# Nanobody design against a MoaD/ThiS family protein

The surface covered by the binder combined strands, helical residues and loops, with nonpolar side chains lying among charged ones. It belonged to a MoaD/ThiS family protein from Candidatus Lokiarchaeota archaeon, and the binder was a 115-residue nanobody.

Target sequence: MVEVKVKLLNLYRIKIGKKYLIYEGETVRDIVRQFIADYKDIIKPEFIEDGLFIDKNLIFVNGRDIDYLDKFDTKLKDGDEIMMSWPLNIGLA

Starting nanobody: QVQLQESGGGLVQAGGSLRLSCAASGSISSNYDLTWYRQAPGKQREWVATMYSDGDLDYASSVEGRFTLSRDNAKNTVYLQMNSLKPEDTAVYYCNLVQDYSGYWGQGTQVTVSS

The two are predicted to dock like this:
Amino acid sequence: MVEVKVKLLNLYRIKIGKKYLIYEGETVRDIVRQFIADYKDIIKPEFIEDGLFIDKNLIFVNGRDIDYLDKFDTKLKDGDEIMMSWPLNIGLA
Amino acid sequence: QVQLQESGGGLVQAGGSLRLSCAASGSISSNYDLTWYRQAPGKQREWVATMYSDGDLDYASSVEGRFTLSRDNAKNTVYLQMNSLKPEDTAVYYCNLVQDYSGYWGQGTQVTVSS
Repeated sequence: MVEVKVKLLNLYRIKIGKKYLIYEGETVRDIVRQFIADYKDIIKPEFIEDGLFIDKNLIFVNGRDIDYLDKFDTKLKDGDEIMMSWPLNIGLA
Repeated sequence: QVQLQESGGGLVQAGGSLRLSCAASGSISSNYDLTWYRQAPGKQREWVATMYSDGDLDYASSVEGRFTLSRDNAKNTVYLQMNSLKPEDTAVYYCNLVQDYSGYWGQGTQVTVSS
């Protein structure tokens, strides 16, 4: 278990009113599940499936898209920073 | 309702500098986030830097200390000053503007850093 800072972008930052959240976990999956559980009332239901985001392309670890890493199974280290952006471009334009 | 136009890219030698611009037009609110992303051929999109609606600035660790965000509100333009450029900074740079549950993308500007 490591402690990580979750940087909030876009509408998450506005709607939650915080710049960062602090969570503990081993993987991106652990962090995302906690985030969704805490803020389900502000996340559109169509963005969520089985307690995770449907689209992974706006989640970054230390600035790198998790699709380049091990996706939700990406392991975290102490001092890692996760960036979460509102999934604005999930569908077609 | 928003169009974005990136500019300022080009070819530069390692150690050089470029300033990218993201000019926004249309119905721009005072409460938006603007993010620079970059994508090299065959790679996933990488977050570079964000200017938040409250004026806060944040940078990826790979560019912190070398890249600087600034804004000209009269022109609805956000700048990315890129110093001490490295070959690994080579990419198409995109700006993304988010307001009112909507996100907008520019077409991108190519930055090529030769060794």

All structures were modelled, and the effects on binding were estimated from them without experimental testing. Numbering ran sequentially along each chain, not by an antibody scheme. Each design changed nanobody residues in the parent sequence, the best so far, and replaced it only if predicted to bind better.

## Design 1: Y52N + Y101F

Y52 in CDR2 and Y101 in CDR3 had no assignable contacts, since the starting nanobody could not be placed reliably. The variant's predicted grip was about as tight as before. Its placement remained uncertain, and neither change was kept.

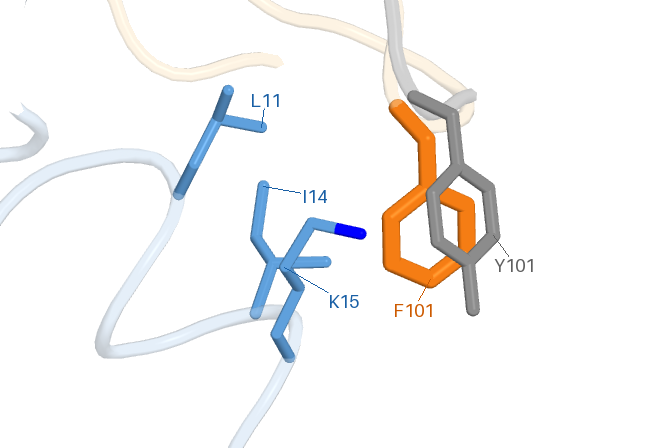
Y101F, overlaid on the new pose, with the old side chain gray, the new orange, and target L11, I14 and K15 blue. These views use one predicted model apiece and draw its polar contacts as dashes; the discussion ignores those that don't recur across predictions.

## Design 2: D58T + Y101S

D58 in CDR2, like Y101, had no defined partner. Introducing both changes gave tighter predicted binding and a new parent sequence. The nanobody now docked convincingly, with T58 hydrogen-bonding to target K7 and S101 grazing target L11 and I14. The new bond or reduced bulk may have helped.

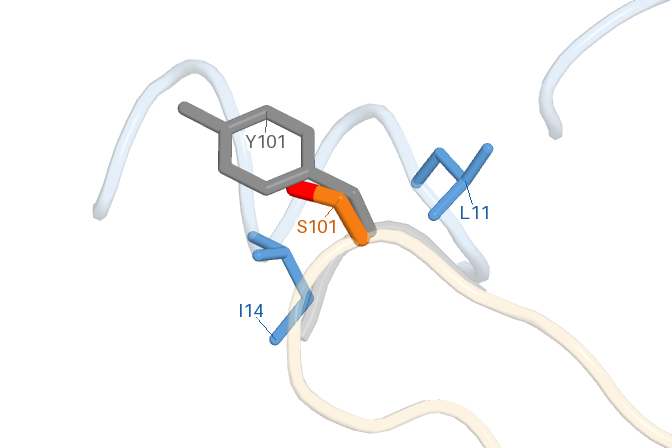
Y101S beside target L11 and I14, overlaid on the new pose.

## Design 3: Y59E + V98R

Y59 in CDR2 brushed target K7, while V98 in CDR3 packed against target N10, L11 and I14. Computed affinity worsened. No dependable pose remained, possibly because a long, charged arginine suited that largely nonpolar patch poorly.

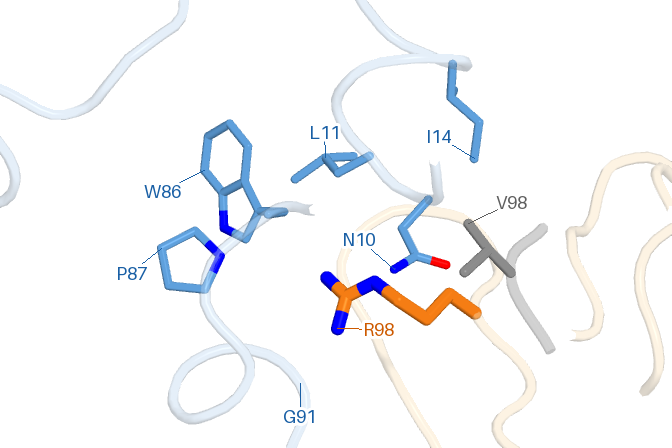
V98R with target N10, L11, I14 and W86.

## Design 4: S102P + Y104H

In CDR3, S102 grazed target L11, and Y104 had no stable contact. The variant was predicted to be strongly affinity-enhancing and became the parent sequence. P102 nestled against target L11 and W86, with a backbone hydrogen bond to N10, while H104 just reached target N89. Framework R45 gained a backbone hydrogen bond with target D65. Proline may have stiffened the loop while adding nonpolar surface, though neither change was tested alone.

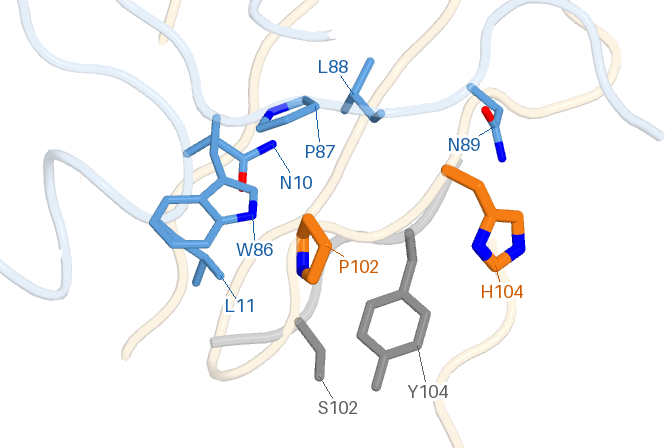
S102P + Y104H with target N10, L11, W86 and N89, overlaid on the new pose.

## Design 5: Y52S + S101D + G103I

Y52 hydrogen-bonded to the target's L8 backbone and lay against R13 and K19. S101 skimmed target N10 and L11, and G103 target L88. Built into the parent sequence, these changes greatly loosened predicted binding. S52 scarcely reached target R13, D101 formed a salt bridge with target K44, and I103 packed against target L88. The pose shifted, costing framework contacts with target F60, D65 and Y68. Such losses apparently outweighed the gains.

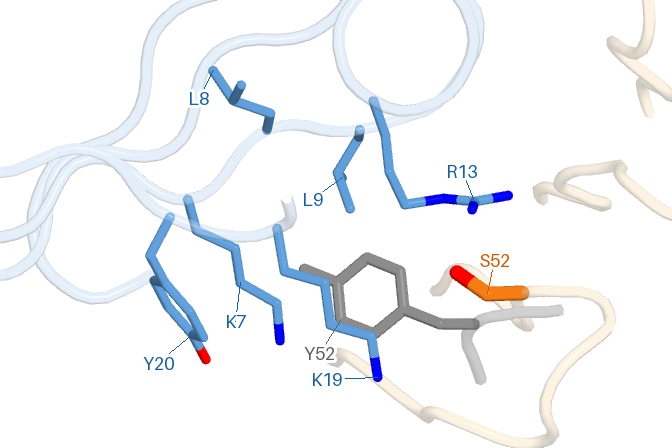
Y52S with target L8, R13 and K19.

## Design 6: Y59W + G103Q

Y59 and G103 lightly contacted target K7 and L88, respectively. The variant lost much of its predicted affinity. W59 stayed peripheral, while Q103 hydrogen-bonded to target N10 and the P87 backbone and packed against L88. However, P102 lost target N10 and L11, and T50 lost target L9, suggesting that glutamine's contacts displaced better ones.

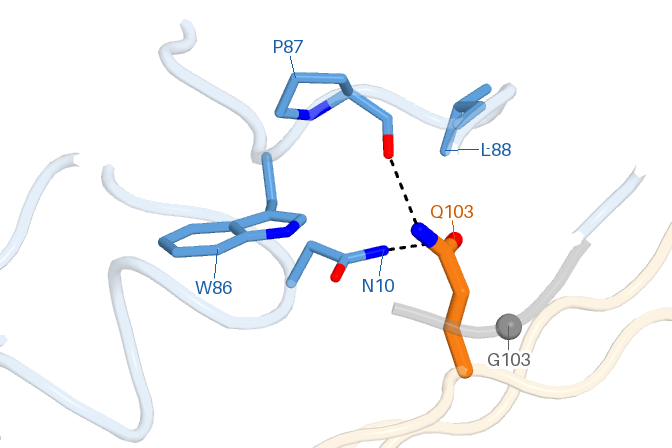
G103Q with target N10, W86, P87 and L88.

## Design 7: S53Y + D100V

S53 in CDR2 hydrogen-bonded to target R13, and D100 in CDR3 grazed target L11. The modelled grip was far looser than before. No trustworthy pose emerged; tyrosine may have been too large to reproduce serine's bond.

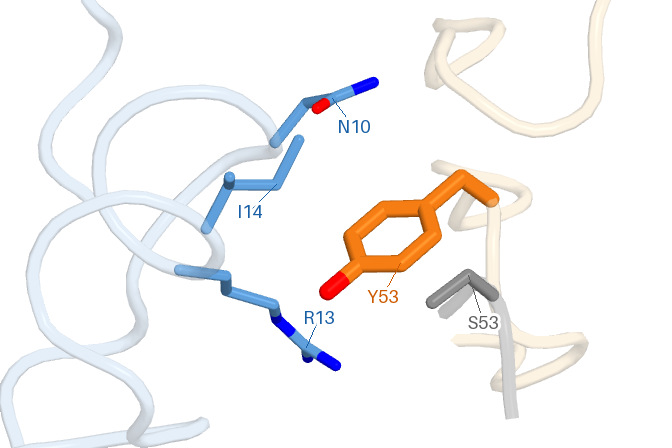
S53Y with target N10, R13 and I14.

## Design 8: D56Y + Y59K + Q99R

D56 in CDR2 packed against target K19 and formed a salt bridge with it. Y59 brushed target K7, and Q99 in CDR3 target I14. With these changes, predicted binding tightened, giving a new parent sequence. Y56 rested on target K19, K59 grazed target K7, and R99 skimmed target L11 and I14. Aromatic rings can pack along lysine's hydrocarbon stem, but with a salt bridge lost, the contacts did not clearly explain the gain.

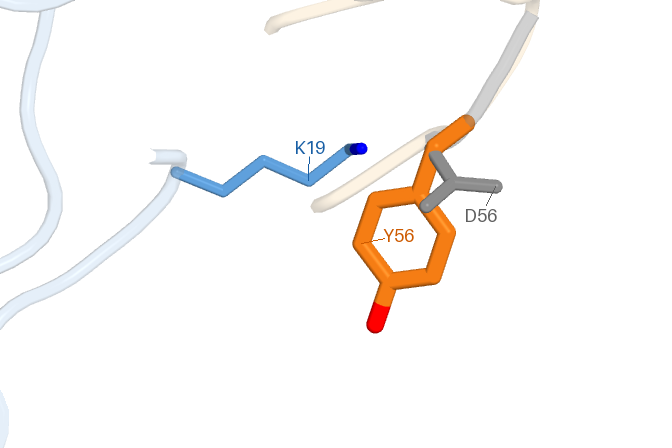
D56Y beside target K19.

## Design 9: D33W + V98Q + H104Y

D33 in CDR1 formed a salt bridge with target R13. V98 lay against target N10 and L11, and H104 against target N89. Computed affinity fell sharply. The binding mode became uncertain, plausibly through losing the charge pair and putting a polar group beside leucine.

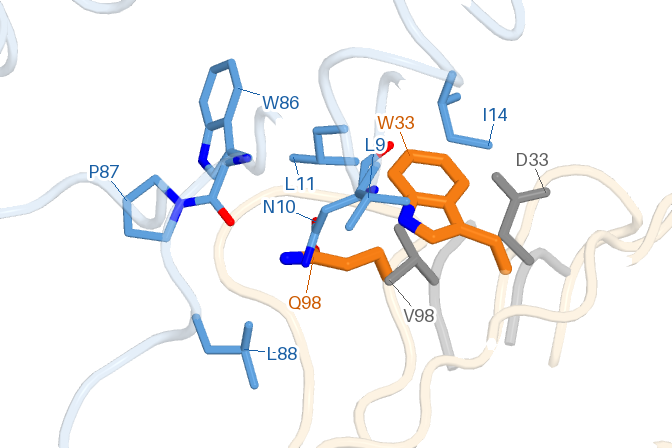
D33W + V98Q on the earlier pose, with target N10, L11 and I14.

## Design 10: Y52I + S53D

Y52 engaged target L8, R13 and K19, while S53 hydrogen-bonded to target R13. The model marked this variant as strongly affinity-lowering. It could not be placed reliably, perhaps because isoleucine offered neither tyrosine's hydroxyl nor its flat ring.

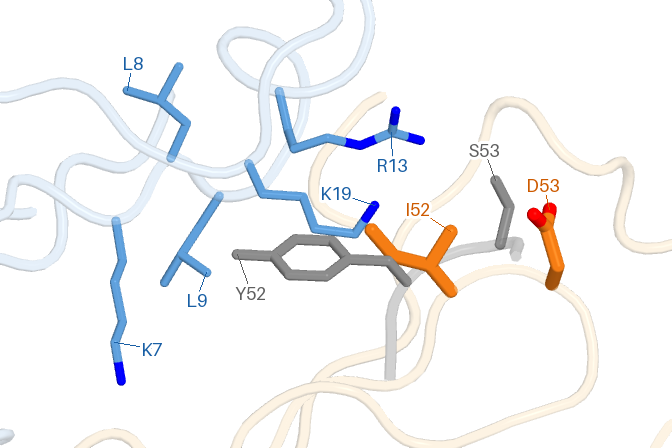
Y52I + S53D on the earlier pose, with target L8, R13 and K19.

## Design 11: N96M + H104Y

In CDR3, N96 rested on target L88 and H104 on target N89. Engineered into the parent sequence, the pair loosened predicted binding considerably. M96 still met target L88, but Y104 found no lasting partner. Y37, V98 and P102 lost contacts with target L58, L11 and N10, respectively, suggesting that the larger side chains disturbed the surrounding fit.

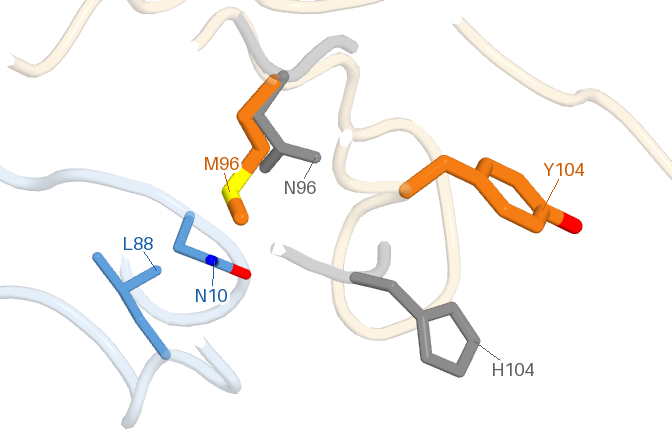
N96M + H104Y with target N10 and L88, overlaid on the new pose.

## Design 12: Y52D + P102Y + G103W

Y52 contacted target L8, R13 and K19, and P102 target N10, L11 and W86. G103 shared a backbone hydrogen bond with target N89. The variant lost substantial predicted affinity. It had no credible pose, probably because contacts in both CDR2 and CDR3 were disrupted.

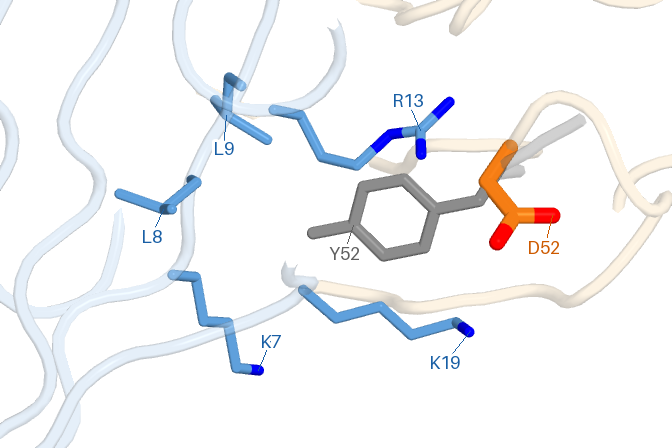
Y52D on the earlier pose, with target L8, R13 and K19.

## Design 13: R99W + G103S

R99 skimmed target L11 and I14, and G103 bonded to the target's N89 backbone. The expected grip was much weaker than before. Placement was unresolved. The loop may have needed glycine's backbone freedom, although tryptophan's bulk could also have mattered.

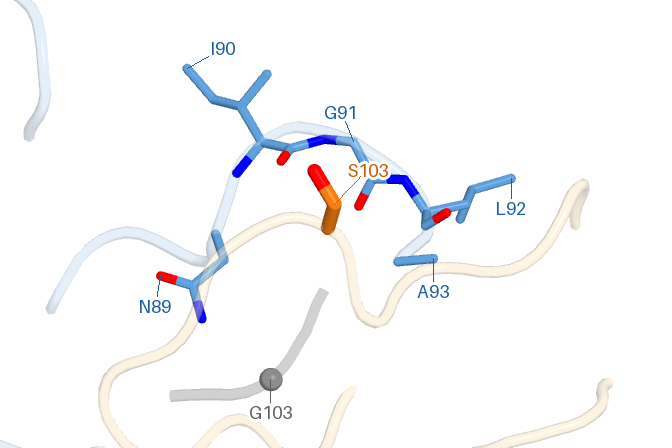
G103S on the earlier pose, with target N89, I90 and G91.

## Design 14: D33W + D100M

D33 paired with target R13, whereas D100 only brushed target L11. Introducing these changes gave far looser predicted binding. No reliable pose survived, and the removed salt bridge seemed the likelier cause.

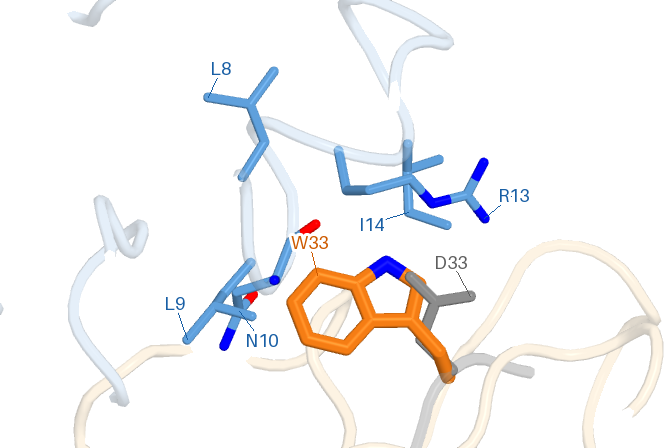
D33W on the earlier pose, with target N10, R13 and I14.

## Design 15: K59D + G103S + H104K

K59 grazed target K7, while G103 and H104 held target N89. Computed affinity declined. D59 remained marginal despite its charge complementing target K7, and neither S103 nor K104 kept a steady contact. Y37, N96 and P102 lost contacts with target L58, L88 and N10, respectively, consistent with a less well seated CDR3.

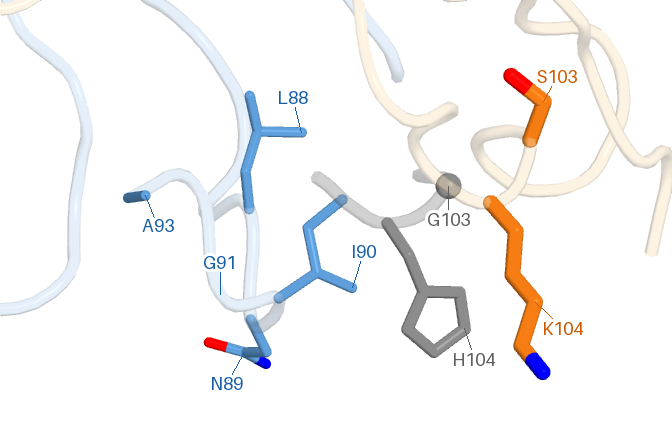
G103S + H104K with target L88, N89 and I90.

## Design 16: Y56F + R99Y + G103L

Y56 lay on target K19, R99 brushed target L11 and I14, and G103 bonded to target N89. The combination was predicted to be severely affinity-lowering. Its pose was uncertain; a side chain at 103 may again have distorted the loop.

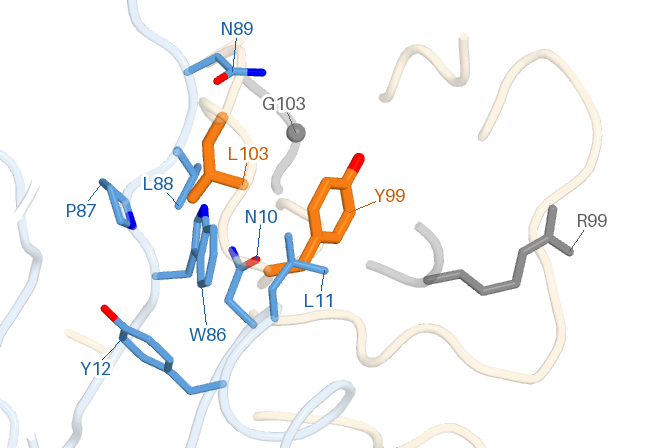
R99Y + G103L on the earlier pose, with target L11, W86 and N89.

## Design 17: N96V + P102L

N96 packed against target L88, and P102 engaged target N10, L11 and W86. Placed in the parent sequence, these changes greatly weakened modelled binding. V96 grazed target I90 and framework W105 packed against it, but L102 had no stable partner. G103 and H104 lost target N89, and Y37 lost target L58. Proline's rigidity may therefore have positioned its neighbours.

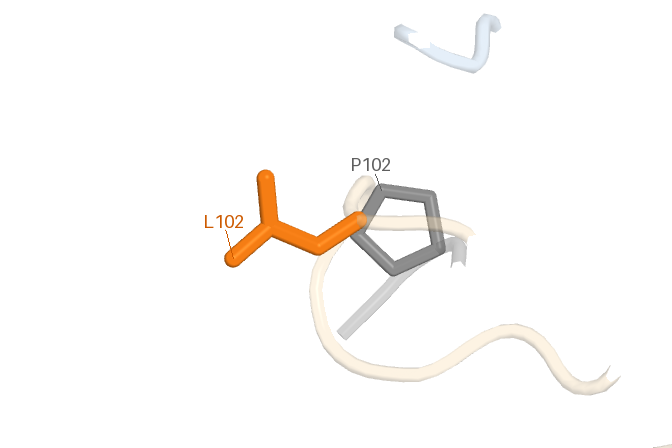
P102L overlaid on the new pose, with no target residue near enough to draw.

## Design 18: Y52L + R99M

Y52 held target L8, R13 and K19, while R99 skimmed target L11 and I14. The variant suffered a large loss of predicted affinity. It lacked a convincing pose, suggesting that leucine's nonpolar bulk could not replace tyrosine's ring and hydroxyl.

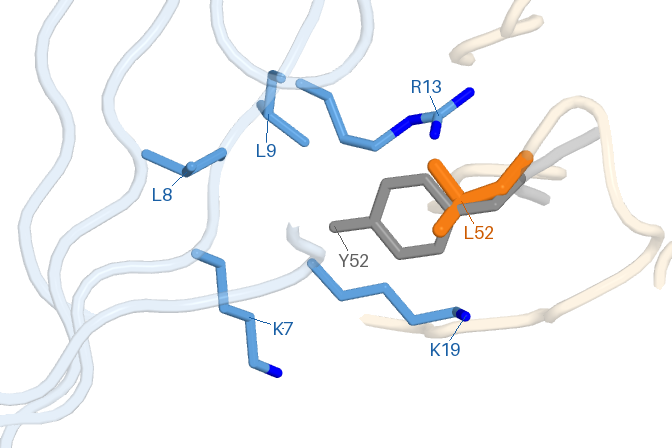
Y52L on the earlier pose, with target L8, R13 and K19.

## The resulting nanobody

Design 8 was best overall, carrying D56Y + D58T + Y59K + Q99R + Y101S + S102P + Y104H. It was predicted to bind far better than the start, through a confidently modelled interface.

Final sequence: QVQLQESGGGLVQAGGSLRLSCAASGSISSNYDLTWYRQAPGKQREWVATMYSDGYLTKASSVEGRFTLSRDNAKNTVYLQMNSLKPEDTAVYYCNLVRDSPGHWGQGTQVTVSS

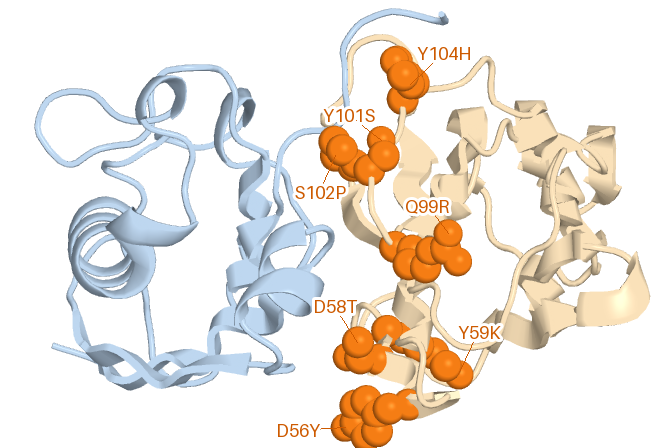
The final complex, with the target pale blue, the binder pale orange, and side chains differing from the start as orange spheres.

## What this target wanted from a binder

Around target R13 and K19, the predictions favored an acid at binder position 33, tyrosine at 52 and a small hydroxyl side chain at 53. Binder D54 and Y56 met target K19, and T58 bonded to target K7.

Around target L11 and W86 through N89, they favored a compact CDR3: asparagine at 96, small nonpolar valine at 98, then proline, glycine and histidine at 102 to 104.

The framework carried much of the remaining interface. Its aromatic Y37, W47 and W105 together covered target L9, L58, F60, M83 and L88, while its Q39, Q44 and R45 made polar contacts with target Y68, R64 and D65.

Once this interface had formed, the predictions disfavored replacing binder D33, Y52 or P102, putting longer polar residues at 98, or adding a side chain at 103, even one that made new contacts. Because changes always came in groups, each of these preferences remained an inference.